The target was a DUF86 domain-containing protein from a Flavobacteriales bacterium, possibly a single domain of the full protein. Its binding site was largely helical, with some loop residues, and mixed hydrophobic side chains with charged ones.

Target sequence: MSEVRSDRVLIEHILEAIDQVLHYTKGMDLRAFLDNRLVQDGVIRNFMVMGEATKRISSEVRSAYPNVEWKKIAGMRDKLVHDYLGIDKHAVWLTVERVLPDARKRLEEIKDQLD

Starting nanobody: QVQLQESGGGLVQAGGSLRLSCAASGSIPDIAFMGWYRQAPGKEREFVAAIILGKTIDYADSVKGRFTISRDNAKNTVYLQMNSLKPEDTAVYYCAVIVIDPIYKWYWGQGTQVTVSS

Backbone model:
């Protein structure tokens, strides 16, 4: 266990993972994403990073910001790994397209408030 | 809170056509994906066709050119026109919807059987 990591550092880790996903998918449409296994793998890896870091966020922060779906973010890896096996790549892309930009914005605000 | 009702399945000869429909009802805040999956006996459920974000249409390679997906915006209903049916199209066809609020959630219909005889 990383005893020295603060909630702020964990949120920075999550934000870095989101930024990598947004970088990998920059300028892609759905067809380009569906045809690019390397990008898909990179996105799923970063979702695993996000899930693991989110599991370590304190109950104090989770309670202070209940509008964030902490449990769903923490479990995202398991949910999306099934989808990655060719069943639900559309859910992965929709998460990148419709979920991550808002999540990034909310986490940036929380990080600033923990300063 | 989203209910999906499929219809239009049945038995048809190879080379024939069927039209499936799926109507969504209930509390539907934002549908990001509406389409069809299918599952043949002993096989994994596979993607068939969808309308994504109200505009983008995607098809599985195995049905491209034979199947056409369309939507009636007024009725929250999606249709799958299946032409030139083959025995390998035999499966249970499931309507599938992704709603985002604030994180995605899948909703599935009960399935409708399509059987294509040789």
């Amino acid at each position: 266990m990383s005893e020295v990591r603060s909630d702020r550092v964990l949120i920075e880790h999550i934000l870095e993972a989101i930024d990598q996903v947004l970088h990998y998918t920059k300028g892609m449409d759905l067809r380009a994403f569906l045809d690019n296994r390397l990008v898909q793998d990179g996105v799923i890896r970063n979702f695993m990073v996000m899930g693991e870091a989110t599991k370590r966020i304190s109950s104090e922060v989770r309670s202070a910001y209940p509008n964030v779906e902490w449990k769903k973010i923490a479990g995202m890896r398991d949910k999306l790994v099934h989808d990655y096996l060719g069943i639900d790549k559309h859910a992965v892309w929709l998460t990148v397209e419709r979920v991550l930009p808002d999540a990034r914005k909310r986490l940036e605000e929380i990080k600033d408030q923990l300063d | 809170q989203v209910q999906l009702q499929e219809s239009g399945g049945g038995l048809v000869q190879a080379g024939g056509s069927l039209r499936l429909s799926c109507a969504a009802s209930g509390s539907i805040p934002d549908i990001a994906f509406m389409g069809w999956y299918r599952q043949a006996p002993g096989k994994e459920r596979e993607f068939v066709a969808a309308i994504i974000l109200g505009k983008t249409i995607d098809y599985a390679d195995s049905v491209k050119g034979r199947f056409t997906i369309s939507r009636d915006n007024a009725k929250n209903t999606v249709y799958l026109q299946m032409n030139s049916l083959k025995p390998e199209d035999t499966a249970v066809y499931y309507c599938a919807v992704i709603v985002i609020d604030p994180i995605y959630k899948w909703y599935w219909g009960q399935g409708t059987q399509v059987t294509v005889s040789s």

All structures and binding outcomes were computer predictions, not measurements. Each candidate added mutations to the running best nanobody and was compared with it. Numbering is sequential along each chain and follows no antibody scheme.

## Candidate 1: T56I

T56I replaced a CDR2 threonine that lay against target L30. The mutation was predicted to strengthen binding and was carried forward. Isoleucine kept L30 and also reached target W93, although binder I52 lost touch with target H90. A larger, nonpolar side chain probably suited these hydrophobic neighbors better.

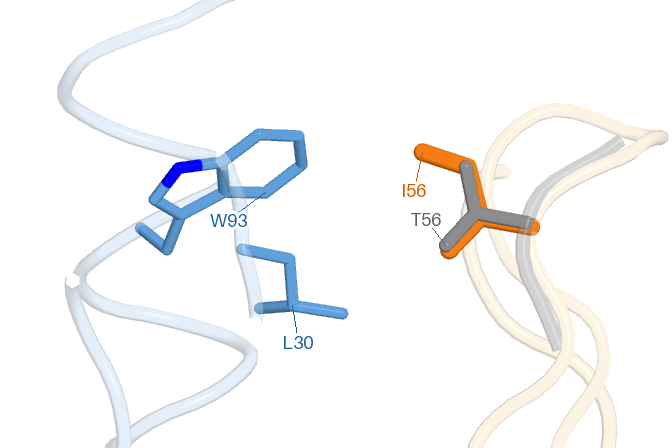
T56I beside target L30 and W93, with the old side chain in gray, the new one in orange and target residues in blue. The close-ups each come from a single predicted structure, whose polar contacts are dashed; the text follows the consensus of the predictions, so the two can differ.

## Candidate 2: L53N and I103W

In CDR2, L53 had contacted target W93, L94 and R98; in CDR3, I103 had touched only target K72. With L53N and I103W, the modelled interaction got stronger, and this became the running best. N53 hydrogen-bonded to target E97 and R98, while W103 spread across target E69, K72, I73, M76 and V99. An amide between opposite charges and a broad ring on a partly hydrophobic patch could each have helped.

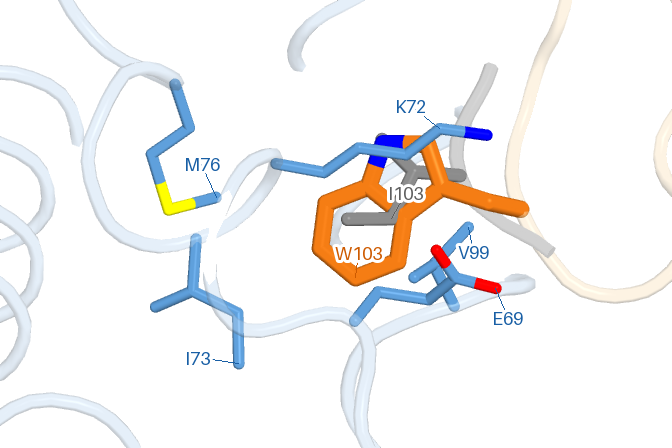
I103W with target E69, K72, I73, M76 and V99.

## Candidate 3: I52L and N53F

These CDR2 mutations replaced I52, which rested on target L30 and H90, and N53, which hydrogen-bonded to target E97 and R98. The pair was predicted to be harmful and was dropped. L52 added target L94, and F53 lay against L94, E97 and R98. The extra packing may not have repaid the lost hydrogen bonds.

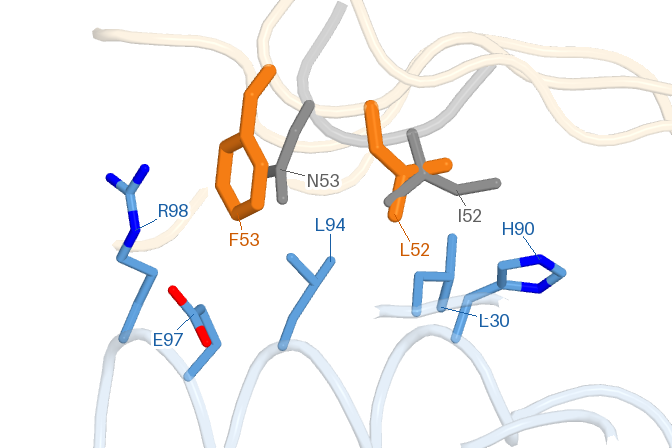
I52L and N53F with target L30, H90, L94, E97 and R98.

## Candidate 4: N53T and I100R

N53T altered the partner of target E97 and R98, while I100R replaced a CDR3 residue lying on target R98 and V99. Together they were predicted to weaken binding greatly and were discarded. No reliable complex emerged, so contacts could not be assigned. Placing arginine beside target R98 may have caused repulsion.

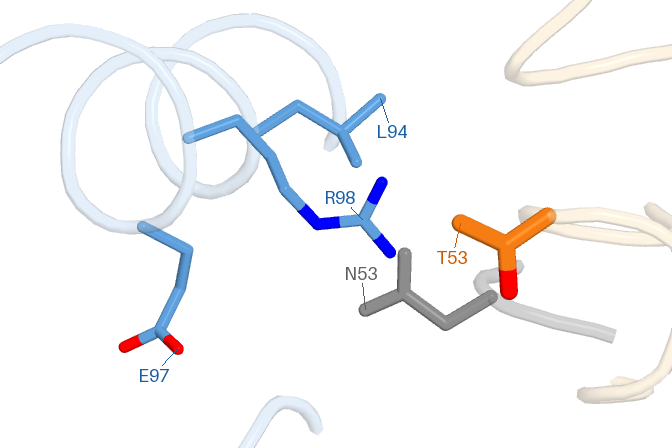
N53T with target L94, E97 and R98.

## Candidate 5: N53T

Here N53T alone changed the residue bonded to target E97 and R98. The modelled interaction got weaker, so asparagine stayed. T53 only grazed target L94 and R98, and was probably too short to make the same hydrogen bonds. The decline was smaller than in candidate 4, suggesting that I100R had added a cost there.

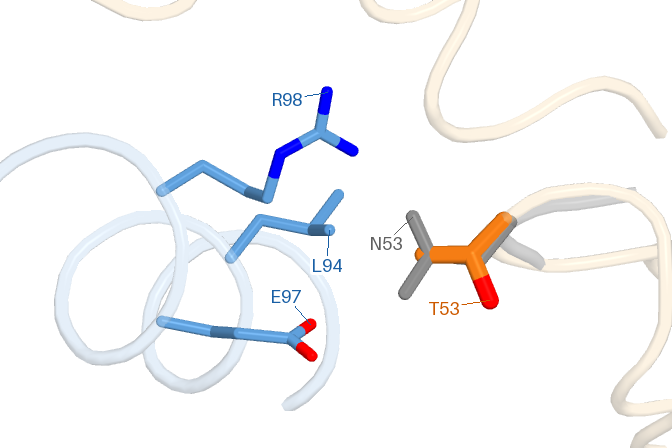
N53T near target L94, E97 and R98.

## Candidate 6: I98Y and I100M

Both mutations lay in CDR3, where I98 contacted target A91 and L94, and I100 contacted target R98 and V99. Predicted binding was much weaker, and neither was retained. Y98 kept the same partners, but M100 traded V99 for L94, and binder W103 lost target I73, M76 and V99. The larger or longer side chains may have shifted the loop off that patch.

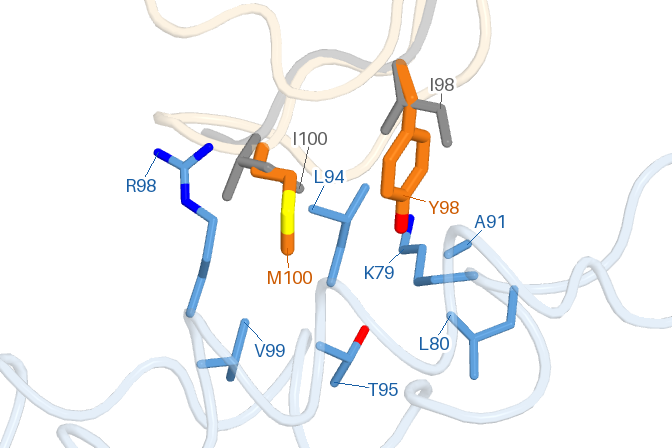
I98Y and I100M, with the old binder laid onto the new pose, among target K79, L80, A91, L94, T95, R98 and V99.

## Candidate 7: D30N and D58P

D30 in CDR1 had formed a salt bridge with target R98, and D58 in CDR2 a hydrogen bond with target H90. Replacing them with asparagine and proline was predicted to be very harmful, leaving the running best unchanged. The model found no dependable binding arrangement. Losing two negative charges near target arginines, or backbone strain from proline, could have been responsible.

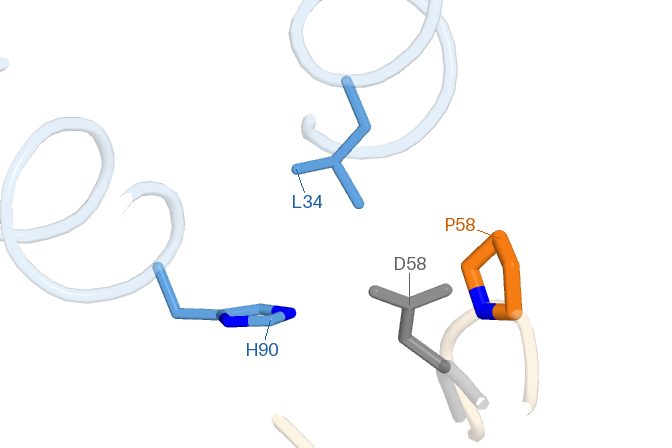
D58P with target L34 and H90.

## Candidate 8: I56L and Y104R

I56L changed the residue on target L30, and Y104R replaced a CDR3 tyrosine touching target L80. The combination was predicted to weaken binding and was set aside. L56 still met L30, while R104 contacted target A91 and hydrogen-bonded to target T95. These contacts did not clearly explain the decline.

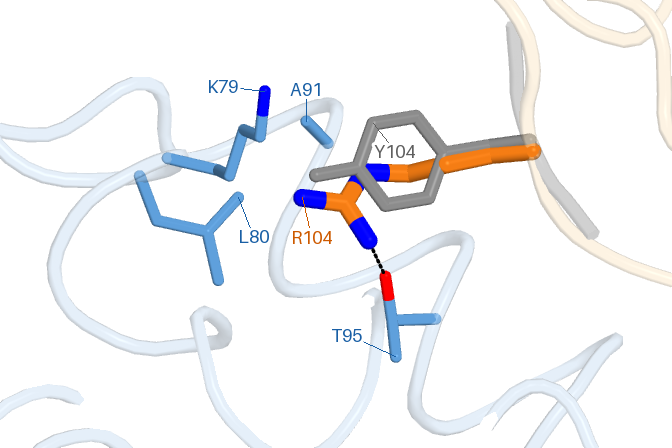
Y104R with target K79, L80, A91 and T95.

## Candidate 9: I56L and W103Y

I56L, next to target L30, was now paired with W103Y at the ring covering target E69, K72, I73, M76 and V99. The modelled interaction became far weaker, and the pair was dropped. L56 kept L30, but Y103 retained only E69 and K72, and binder Y104 left target L80. Lost hydrophobic coverage was a plausible cause, although W103Y was not tested alone.

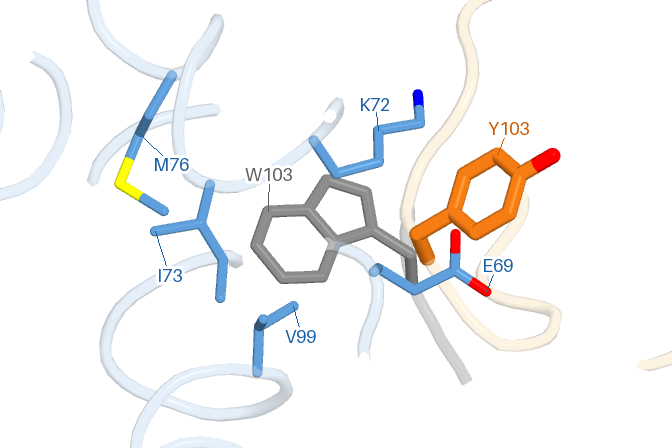
W103Y with target E69, K72, I73, M76 and V99.

## Candidate 10: I52Q

I52Q put a polar amide where isoleucine had contacted target L30 and H90. This single mutation was predicted to weaken binding sharply, so I52 remained. The complex could not be modelled with confidence. Glutamine was probably a poor match for a position that relied on nonpolar packing.

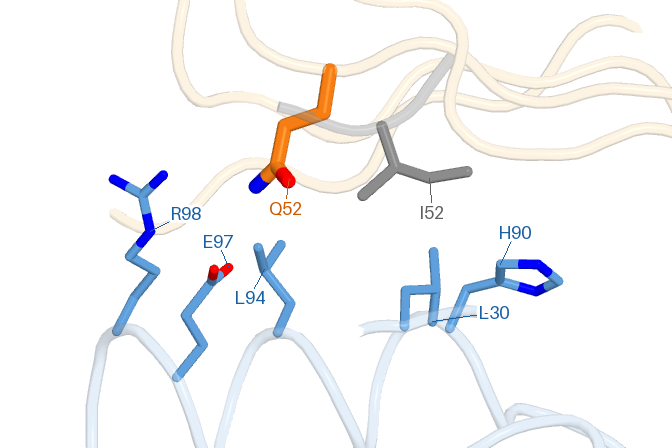
I52Q with target L30, H90, L94, E97 and R98.

## Candidate 11: F33V

F33V shortened a CDR1 side chain that rested on target H90. Predicted binding fell steeply, and the mutation was not kept. V33 still touched H90, so the contacts alone did not account for the loss. The aromatic ring may have covered the histidine more fully or supported the neighboring loops.

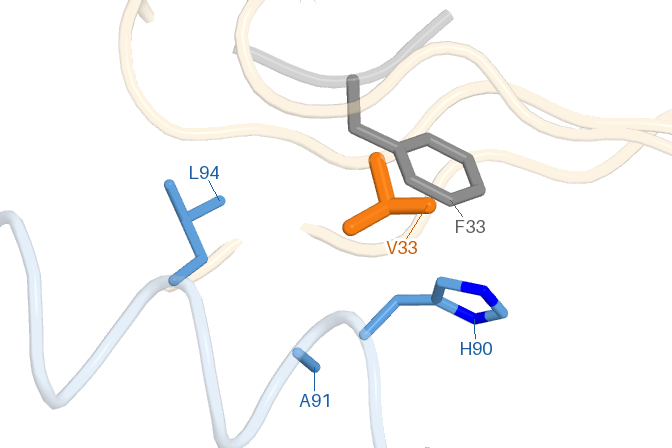
F33V with target H90, A91 and L94.

## Candidate 12: I56V and I100P

I56V trimmed the residue on target L30, and I100P replaced the one on target R98 and V99. They were predicted to be strongly harmful and were discarded. No trustworthy pose was obtained. Both reduced hydrophobic reach, and proline may also have distorted CDR3, but their effects could not be separated.

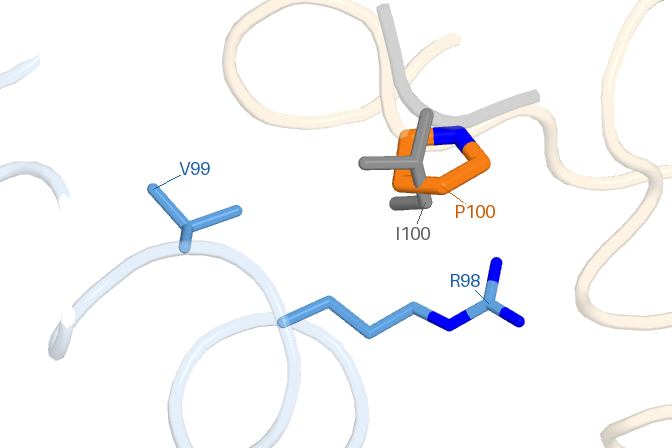
I100P with target R98 and V99.

## Candidate 13: W103T

W103T placed a small polar residue where tryptophan had spanned target E69, K72, I73, M76 and V99. The modelled interaction got much weaker, so W103 was retained. The binder's placement became uncertain. This single change supported the inference from candidate 9 that the patch favored a large ring system.

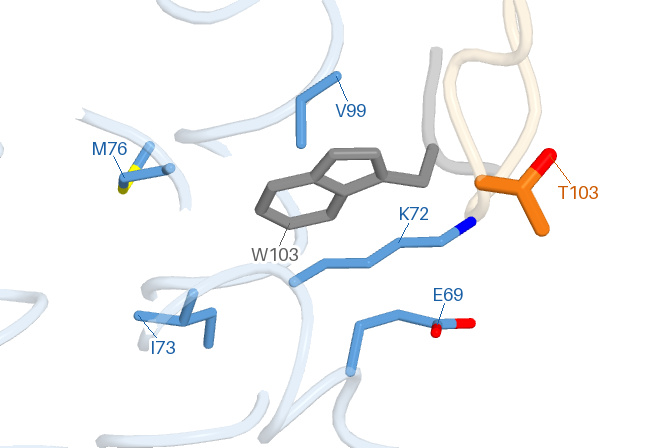
W103T, laid onto the earlier design's pose, with target E69, K72, I73, M76 and V99.

## Candidate 14: A32Q and I98F

A32 in CDR1 had touched target L94, and I98 in CDR3 both A91 and L94. Enlarging them to glutamine and phenylalanine was predicted to weaken binding, and the running best stood. Both kept their partners and F98 also reached target L80, but binder N53 lost its hydrogen bond to target E97. Added bulk around L94 may have disturbed the fit.

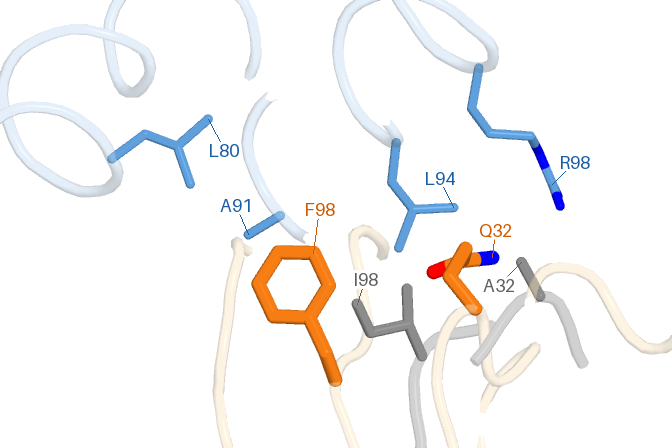
A32Q and I98F with target L80, A91, L94 and R98.

## Candidate 15: Y104V and W106R

In CDR3, Y104 lay on target L80, while W106 only brushed target D88 and A91. Y104V with W106R was predicted to be helpful and became the running best. V104 settled against target L94 and T95, and R106 formed a salt bridge with D88. Binder framework residues Y37 and R45 also gained contacts with target L85 and Y84, respectively. Charge pairing and a more compact residue at 104 may both have contributed.

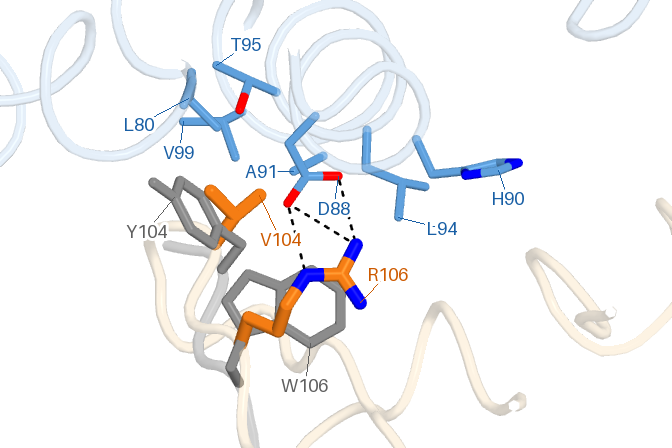
Y104V and W106R with target L80, D88, H90, A91, L94, T95 and V99.

## Candidate 16: I52V and P102L

I52V shortened the residue on target L30 and H90, and P102L replaced a CDR3 proline touching target E69. The modelled interaction weakened, and neither mutation was adopted. V52 lost H90, while L102 gained no new partner. Reduced packing at 52 or a more flexible CDR3 could have explained the result.

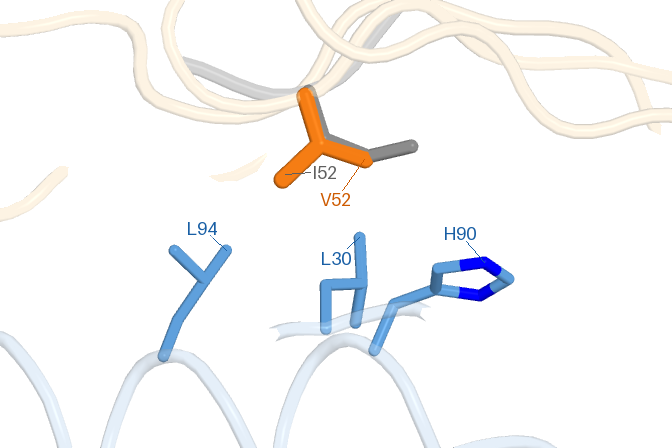
I52V with target L30, H90 and L94.

## Final design and target preferences

Candidate 15 was the best overall, carrying L53N, T56I, I103W, Y104V and W106R. It was predicted to bind far more strongly than the starting nanobody, with a confidently modelled interface.

Final nanobody: QVQLQESGGGLVQAGGSLRLSCAASGSIPDIAFMGWYRQAPGKEREFVAAIINGKIIDYADSVKGRFTISRDNAKNTVYLQMNSLKPEDTAVYYCAVIVIDPWVKRYWGQGTQVTVSS

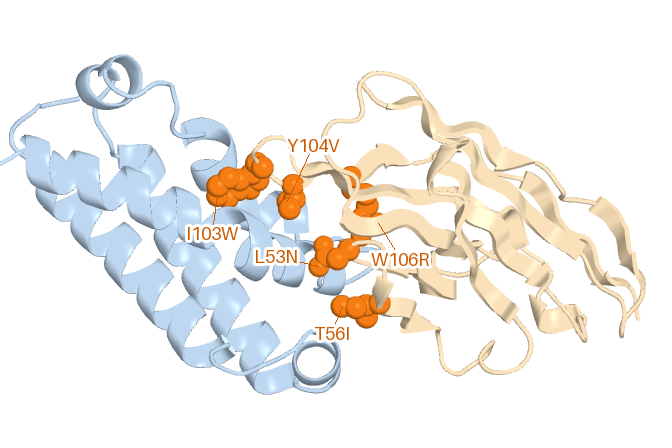
The final complex, with the target in pale blue, the binder in pale orange and side chains that differ from the start as orange spheres.

The predictions favored hydrophobic coverage combined with well-placed polar partners. Single mutations gave the clearest evidence: binder W103 on the target patch containing I73, M76 and V99, F33 on target H90, I52 and I56 against target L30, and N53 hydrogen-bonded to target E97 and R98.

Paired mutations gave less direct support for compact nonpolar residues at binder positions 32, 98, 100 and 104, around target A91, L94, T95 and V99. The preferred design also matched charges, with binder D30 facing target R98, D58 facing R31, and R106 facing D88.

The predictions argued against shrinking the aromatic residues at binder positions 33 and 103, making 52 polar, or giving up the hydrogen bonds at 53. More tentatively, they disfavored extra bulk near target L94, positive charge beside target R98, and proline at binder positions 58 or 100.